# Nanobody mutations against an archaeal ribosomal-protein-alanine N-acetyltransferase

Target sequence: MIRKAKMQDLEELCRIEKLCFKRERYSKEFIFHLLESPDIYSFVFEENKRIVGSVIISFHRNTARIISIAVHPSHRKKRIGKKLLDSAEEKAKQSNIRSIVLEVSTENKDAVKFYLSNKYKIAGLIKDYYGAGRDAYRMSKKL

Starting nanobody, numbered sequentially: QVQLVESGGGLVQPGRSLRLSCAASGYDLRFHFIAWYRQAPGKQRELVASILDFGLTLYADSVKGRFTISRDNGKNTVYLQMNSLKPEDTAVYYCNVPGSGYWGQGTQVTVSS

Predicted complex (target, then binder):
């Protein structure tokens, strides 16, 4: 079940970030900071009263940015990522967003394929985005 | 090699202003979120302001209306303008790229009579 994230979800959001993005993990303080902002939207996938997936996006002017999208490793292949992405895109459309951007590790082939299959395209390469030798693709989709 | 260098701290009286700078070398700040944190003695570090790419700025409630974060991409530098300073703003201020291990060394801000 997809629902809006609540501040009470902070600990579980941090846990999912830690499980999914060891070296690109956002701190609890940063996630708290994001969740307090009216320009930040987040949805969670809840299953059996547990959060097993999340998306965090920011809106500014005509552009949204996917700050984080994460699915618990044991729940992958259930299309949870696509459901979260669709919810974020629908919220963006309702908010007059014209494009969505994101960064993804060039080494994360599954995530790159996931975004490509959802009609995102590679718009650029950012060297050392995640640290020395760890590049990111910037990917984008027009809405 | 990546370096973040904070500057602009000092001792000021309550009600005065300071402008902190975070200059980067070996790293292009245009593509990253940049955050200012502070840590007072005996307290946990707190995030006070961040700037996301495309210019979106976010603030902790304790500093809203008094602090302004901004970016000069031509100088690869992020600023924190701190107005109406209070004694409780006394702390070491750090800049950081959220989601990375890149931190500056910190700059001391002391607000006292």

All structures and binding changes here are computational predictions, not experimental observations.

## p.Phe54Leu, p.Leu56Tyr and p.Leu58Ala

Carrying these CDR2 mutations, the binder forms a weaker predicted interaction than the starting design. Leu54 loses phenylalanine's backbone hydrogen bond to target His60, Tyr56 trades target Asp39 and His60 for Ser37 and Pro38, and little Ala58 no longer reaches target Ser37 or Ile40. The pose shifts, obscuring individual effects.

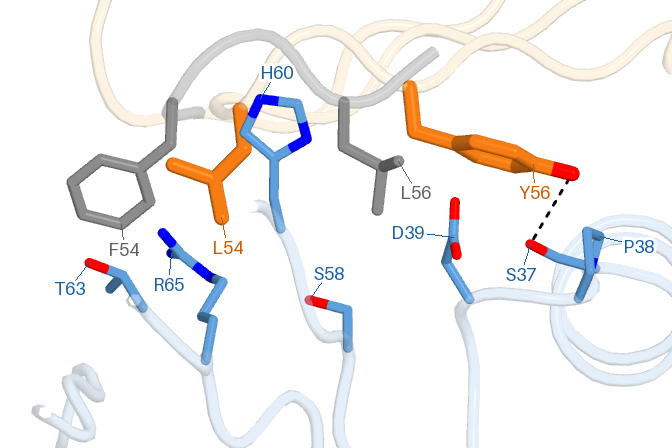
p.Phe54Leu and p.Leu56Tyr near target Ser37, Asp39 and His60, with old side chains gray, new ones orange and target residues blue. Throughout, dashed lines are the polar contacts of just the one model drawn; only those that persist from model to model count as bonds in the text.

## p.Phe54Asp and p.Ser100Thr

With these mutations in place, the binder is predicted to outperform the starting design. Asp54 gives up phenylalanine's packing on target Thr63 and Val101, but keeps the backbone bond to His60 and rests against that residue. An acid may suit this arginine-rich neighborhood. CDR3 position 100 makes no steady contact either way, while binder Tyr27 gains a hydrogen bond to the backbone of target Tyr129. Both mutations carry forward.

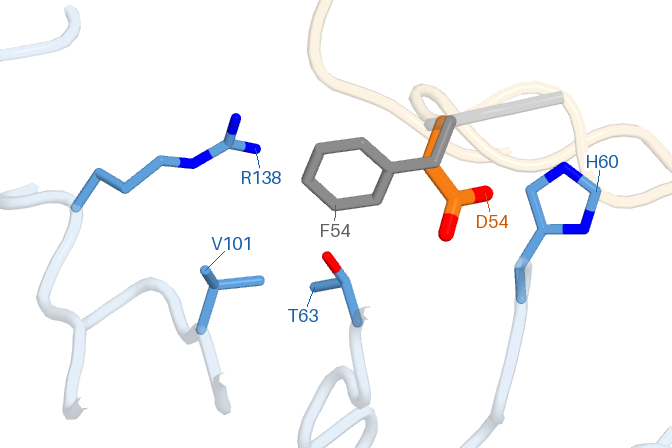
p.Phe54Asp with target His60, Thr63, Val101 and Arg138.

## p.Tyr27His, p.Phe33Tyr and p.Leu52Thr

When these mutations are applied, binding should weaken relative to the best design so far. In CDR1, His27 touches target Tyr129 without the hydrogen bond, while Tyr33 keeps target Phe30 and Ile67 and adds Arg65. The shorter Thr52 leaves Arg65 and finds no stable partner. Either loss could contribute.

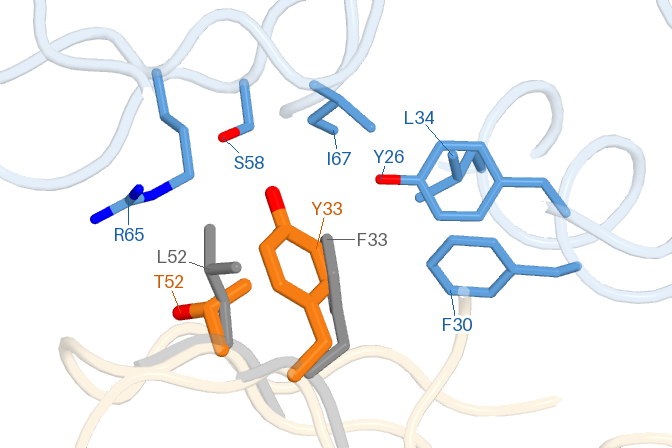
p.Phe33Tyr and p.Leu52Thr with target Phe30, Arg65 and Ile67.

## p.Leu56Val and p.Gly99Asn

This variant is predicted to bind far more weakly than the best design so far. Val56 retains target Asp39 but loses His60. In CDR3, where glycine only grazes the target, Asn99 hydrogen-bonds to target Arg23, Tyr26 and Tyr129. However, binder Ser50 loses its bond to target His33 and Leu58 leaves target Ile40, suggesting that CDR2 sits less snugly.

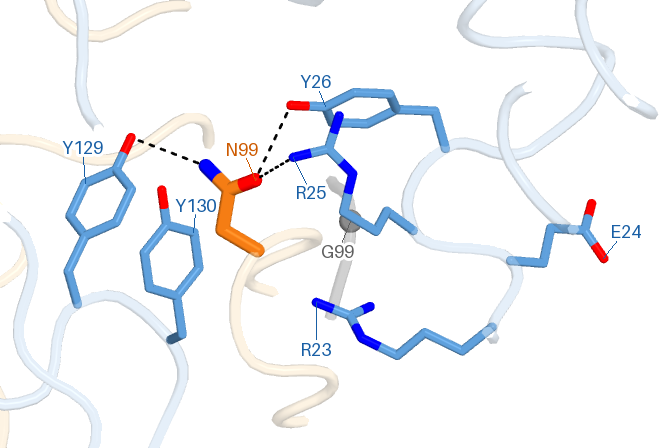
p.Gly99Asn with target Arg23, Tyr26 and Tyr129.

## p.Tyr27Leu and p.Asp54Glu

Carrying these mutations, the binder roughly matches the best design so far in predicted affinity. Glu54 preserves the negative charge and the backbone bond to target His60. Leu27 loses the bond to target Tyr129, and binder Asp53 loses its salt bridges to target Arg65 and Arg138. New contacts from binder Phe31 and Phe33 to Arg65 may compensate. The mutations are not kept.

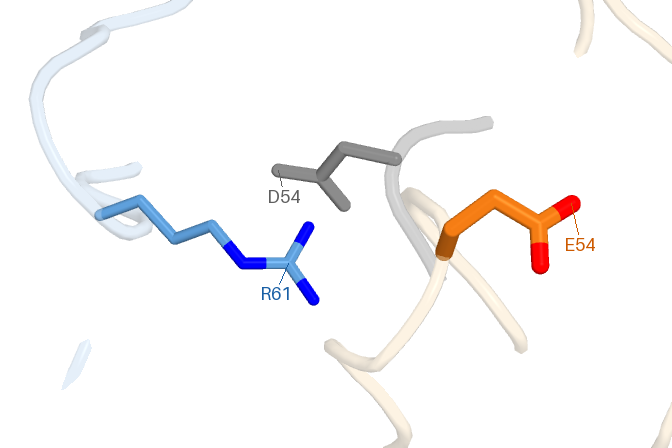
p.Asp54Glu near target Arg61, with the old binder laid onto the new pose.

## p.Phe33Tyr, p.Asp54Asn and p.Tyr102Phe

With these mutations in place, the binder is expected to underperform the best design so far. Tyr33 adds packing on target Tyr26 and a hydrogen bond to Arg65, while CDR3 position 102 stays peripheral. Asn54 resembles aspartate in shape but lacks its charge and loses the backbone bond to target His60, possibly outweighing those gains.

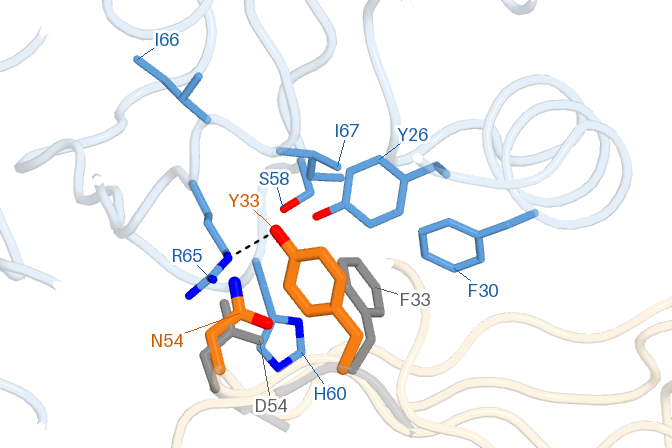
p.Phe33Tyr and p.Asp54Asn with target Tyr26, His60 and Arg65.

## p.Tyr27Gly, p.Asp53Ser and p.Leu56Phe

When these mutations are applied, binding should fall below that of the best design so far. Gly27 and Ser53 make no lasting contacts, forfeiting the bond to target Tyr129 and the salt bridges to Arg65 and Arg138. The larger Phe56 additionally covers target Ile40 and Ser58, but binder Leu58 loses Ile40, so the ring may partly be displacing its neighbor.

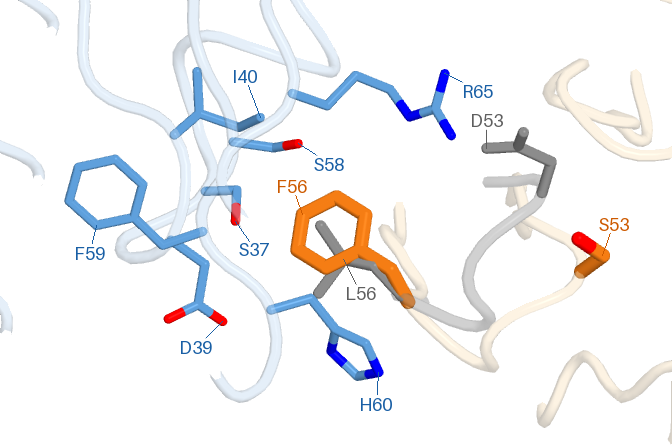
p.Leu56Phe and p.Asp53Ser with target Ile40, Ser58, His60 and Arg65.

## p.Tyr27Phe and p.Asp53Thr

This variant is a weaker predicted binder than the best design so far. Without tyrosine's hydroxyl, Phe27 has no steady hold on target Tyr129. Threonine at position 53 offers a hydrogen bond to target Arg65 in place of aspartate's salt bridges. The combined loss of polar contacts may explain the decline.

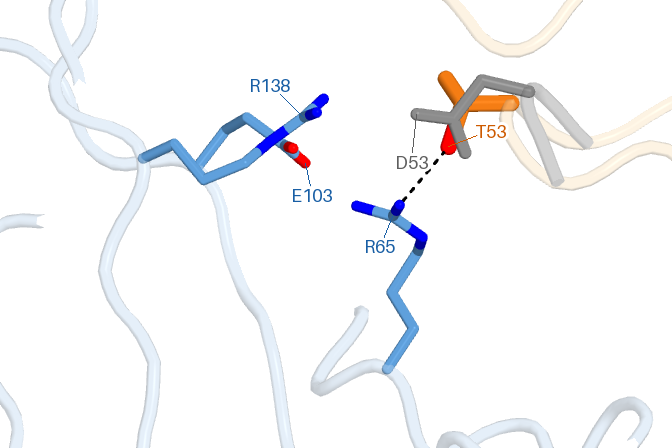
p.Asp53Thr with target Arg65, Glu103 and Arg138.

## p.Tyr27Val, p.His32Val and p.Gly99Arg

Carrying these mutations, the binder forms a weaker modelled interaction than the best design so far. Val27 loses the bond to target Tyr129, although Val32 packs there as histidine does. The long Arg99 forms a salt bridge with target Glu17 and hydrogen bonds to Glu24 and Tyr26. The contacts alone do not explain the decline.

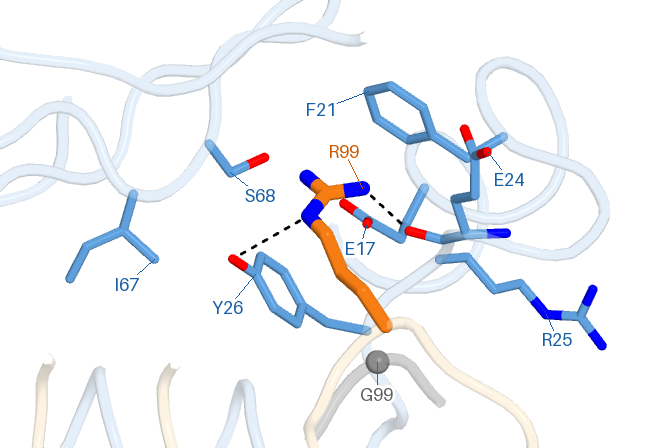
p.Gly99Arg with target Glu17, Phe21, Glu24 and Tyr26.

## p.Phe33Tyr, p.Asp54Tyr and p.Leu56Glu

With these mutations in place, predicted binding falls far short of the best design so far. Tyr33 again adds target Arg65, while Tyr54 reaches target Thr63 but loses the backbone bond to His60. Glu56 hydrogen-bonds to His60, yet puts a negative charge beside target Asp39, where leucine packs neutrally. Repulsion plausibly compounds the changes at position 54.

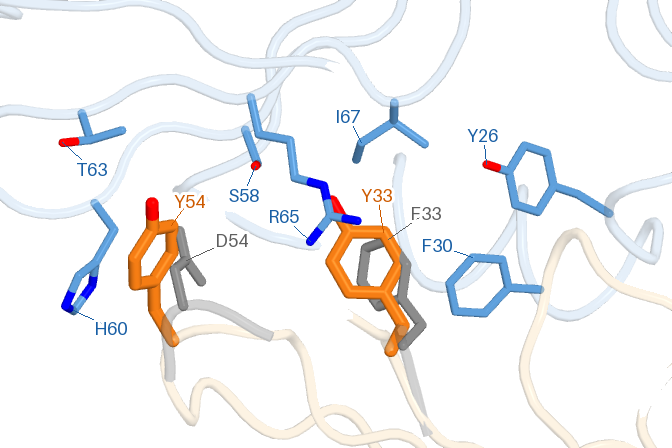
p.Phe33Tyr and p.Asp54Tyr with target Phe30, His60, Thr63 and Arg65.

## p.Phe31Pro and p.Tyr59Ser

When these mutations are applied, binding should stay about level with the best design so far. Pro31 maintains CDR1 packing on target Ile126 and Tyr129, though the backbone bond to Tyr129 disappears. Position 59 in CDR2 only brushes target His33 with either residue. Neither aromatic ring seems essential, and neither mutation is kept.

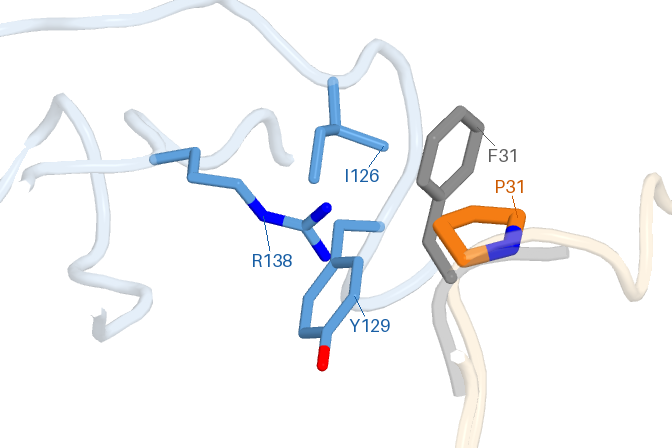
p.Phe31Pro with target Ile126, Tyr129 and Arg138.

## p.Asp54Val and p.Gly99Asn

This variant is expected to bind more weakly than the best design so far. Asn99 again extends beyond glycine's light contact, hydrogen-bonding to target Tyr129, and binder Leu58 again leaves target Ile40. Val54 keeps both the backbone bond and the packing with target His60, so the missing charge or the added bulk at position 99 may be responsible.

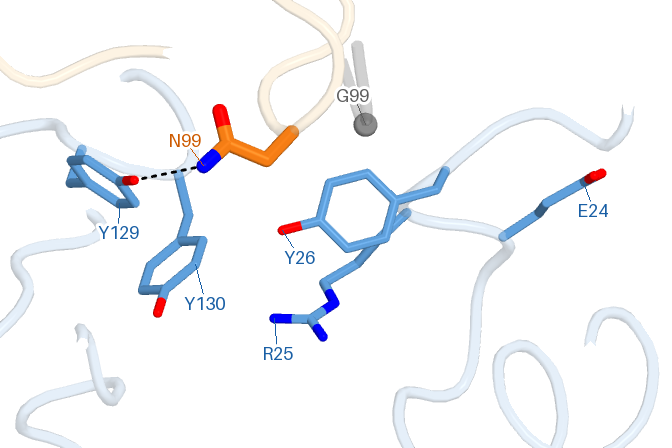
p.Gly99Asn with target Tyr26, Tyr129 and Tyr130.

## p.Phe33Ile, p.Leu52Phe and p.Asp53Pro

Carrying these mutations, the binder forms a stronger predicted interaction than the best design so far. The smaller Ile33 keeps target Phe30 and releases Ile67, while Phe52 moves from leucine's place on target Arg65 to cover Ser58 and Ile67. The two appear to share this hydrophobic surface more effectively.

Pro53 packs on Arg65, sacrificing the salt bridges but removing an acid near target Glu103. Unlike serine or threonine, it may also stiffen CDR2. No single mutation can be credited, and all three carry forward.

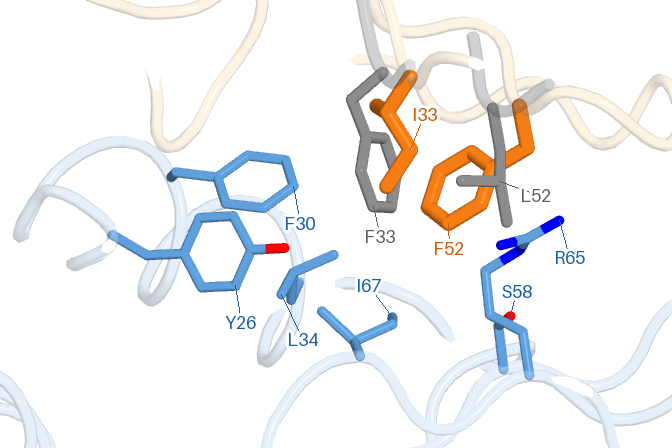
p.Leu52Phe and p.Phe33Ile with target Phe30, Ser58, Arg65 and Ile67.

## p.Asp54Thr, p.Leu58Tyr and p.Gly99Ile

With these mutations in place, the binder is predicted to trail the best design so far. Tyr58 touches the same target residues as leucine: His33, Ser37 and Ile40. Ile99 packs on target Glu24, Tyr26 and Tyr130, which glycine merely skims. Thr54 lacks aspartate's charge and backbone bond to target His60, a plausible cost.

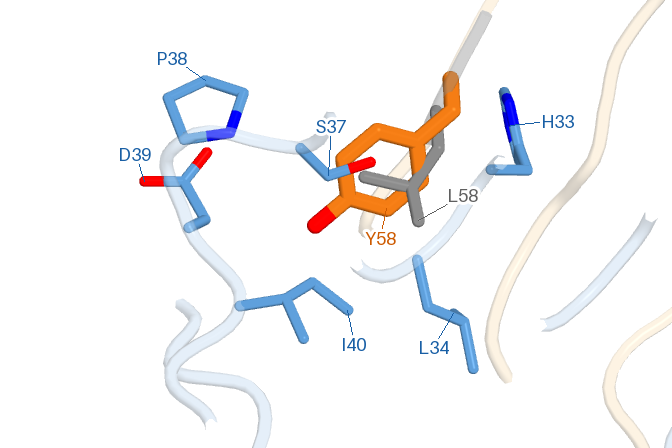
p.Leu58Tyr with target His33, Ser37 and Ile40.

## p.His32Lys and p.Pro98Ile

When these mutations are applied, binding should strengthen over the best design so far. The partners are unchanged: Lys32 lies against target Tyr129, and Ile98 in CDR3 against target Tyr26 and Phe30. Isoleucine may fit these rings better than proline, and lysine's long chain can lie along a tyrosine, but the contacts cannot settle the cause. Framework Leu47 also gains target Glu29. Both mutations carry forward.

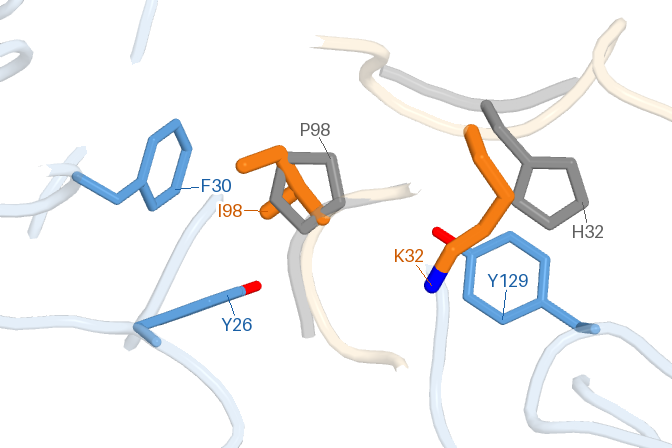
p.Pro98Ile and p.His32Lys with target Tyr26, Phe30 and Tyr129.

## p.Phe31Asp and p.Gly99Lys

This variant is about equal to the best design so far in predicted binding. Asp31 exchanges packing on target Tyr129 for a salt bridge with Arg138. Lys99 replaces glycine's backbone bond to target Arg25 with a bond to the Glu24 backbone and packs along that loop. Gains and losses may cancel, and the mutations are not kept.

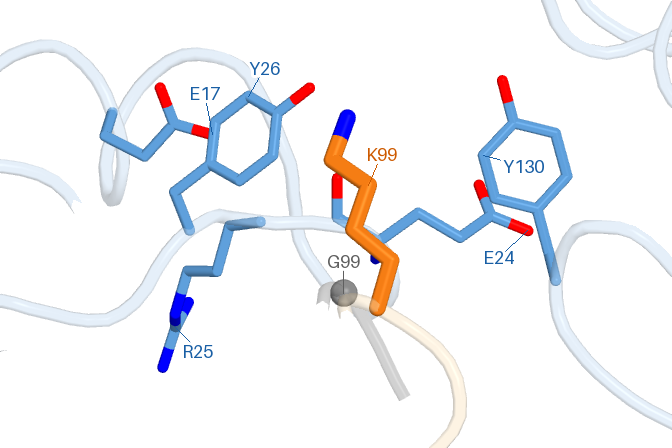
p.Gly99Lys with target Glu24, Arg25, Tyr26 and Tyr130.

## What the predictions favor

The overall best design carries p.His32Lys, p.Phe33Ile, p.Leu52Phe, p.Asp53Pro, p.Phe54Asp, p.Pro98Ile and p.Ser100Thr. It has a confidently modelled interface and is predicted to bind far better than the start.

Final sequence: QVQLVESGGGLVQPGRSLRLSCAASGYDLRFKIIAWYRQAPGKQRELVASIFPDGLTLYADSVKGRFTISRDNGKNTVYLQMNSLKPEDTAVYYCNVIGTGYWGQGTQVTVSS

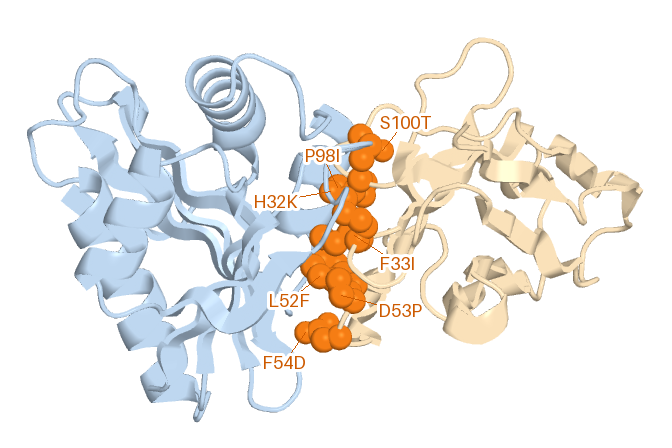
The final complex, with the target pale blue, the binder pale orange and side chains that differ from the start as orange spheres.

The predictions favor hydrophobic cover for target Tyr26, Phe30 and Ile67, supplied by binder Ile98, Ile33 and Phe52, with Pro53 against target Arg65. They favor an acid at binder position 54, backbone-bonded to target His60, and leucines at 56 and 58 spanning target His33, Ser37, Asp39, Ile40 and His60.

Target Tyr129 takes packing from binder Phe31 and Lys32 and a hydrogen bond from Tyr27, although positions 27 and 31 tolerate some change. Further polar contacts join binder Ser50 to target His33, and framework Tyr37 and Arg45 to target Ser27 and Glu29, respectively.

The predictions disfavor candidates with neutral replacements for binder Asp54, tyrosine at 33, or substitutions at 56, notably an acid beside target Asp39. No candidate with a side chain at position 99 improves predicted binding, despite added contacts. Because these mutations all come in combinations, each preference remains an inference.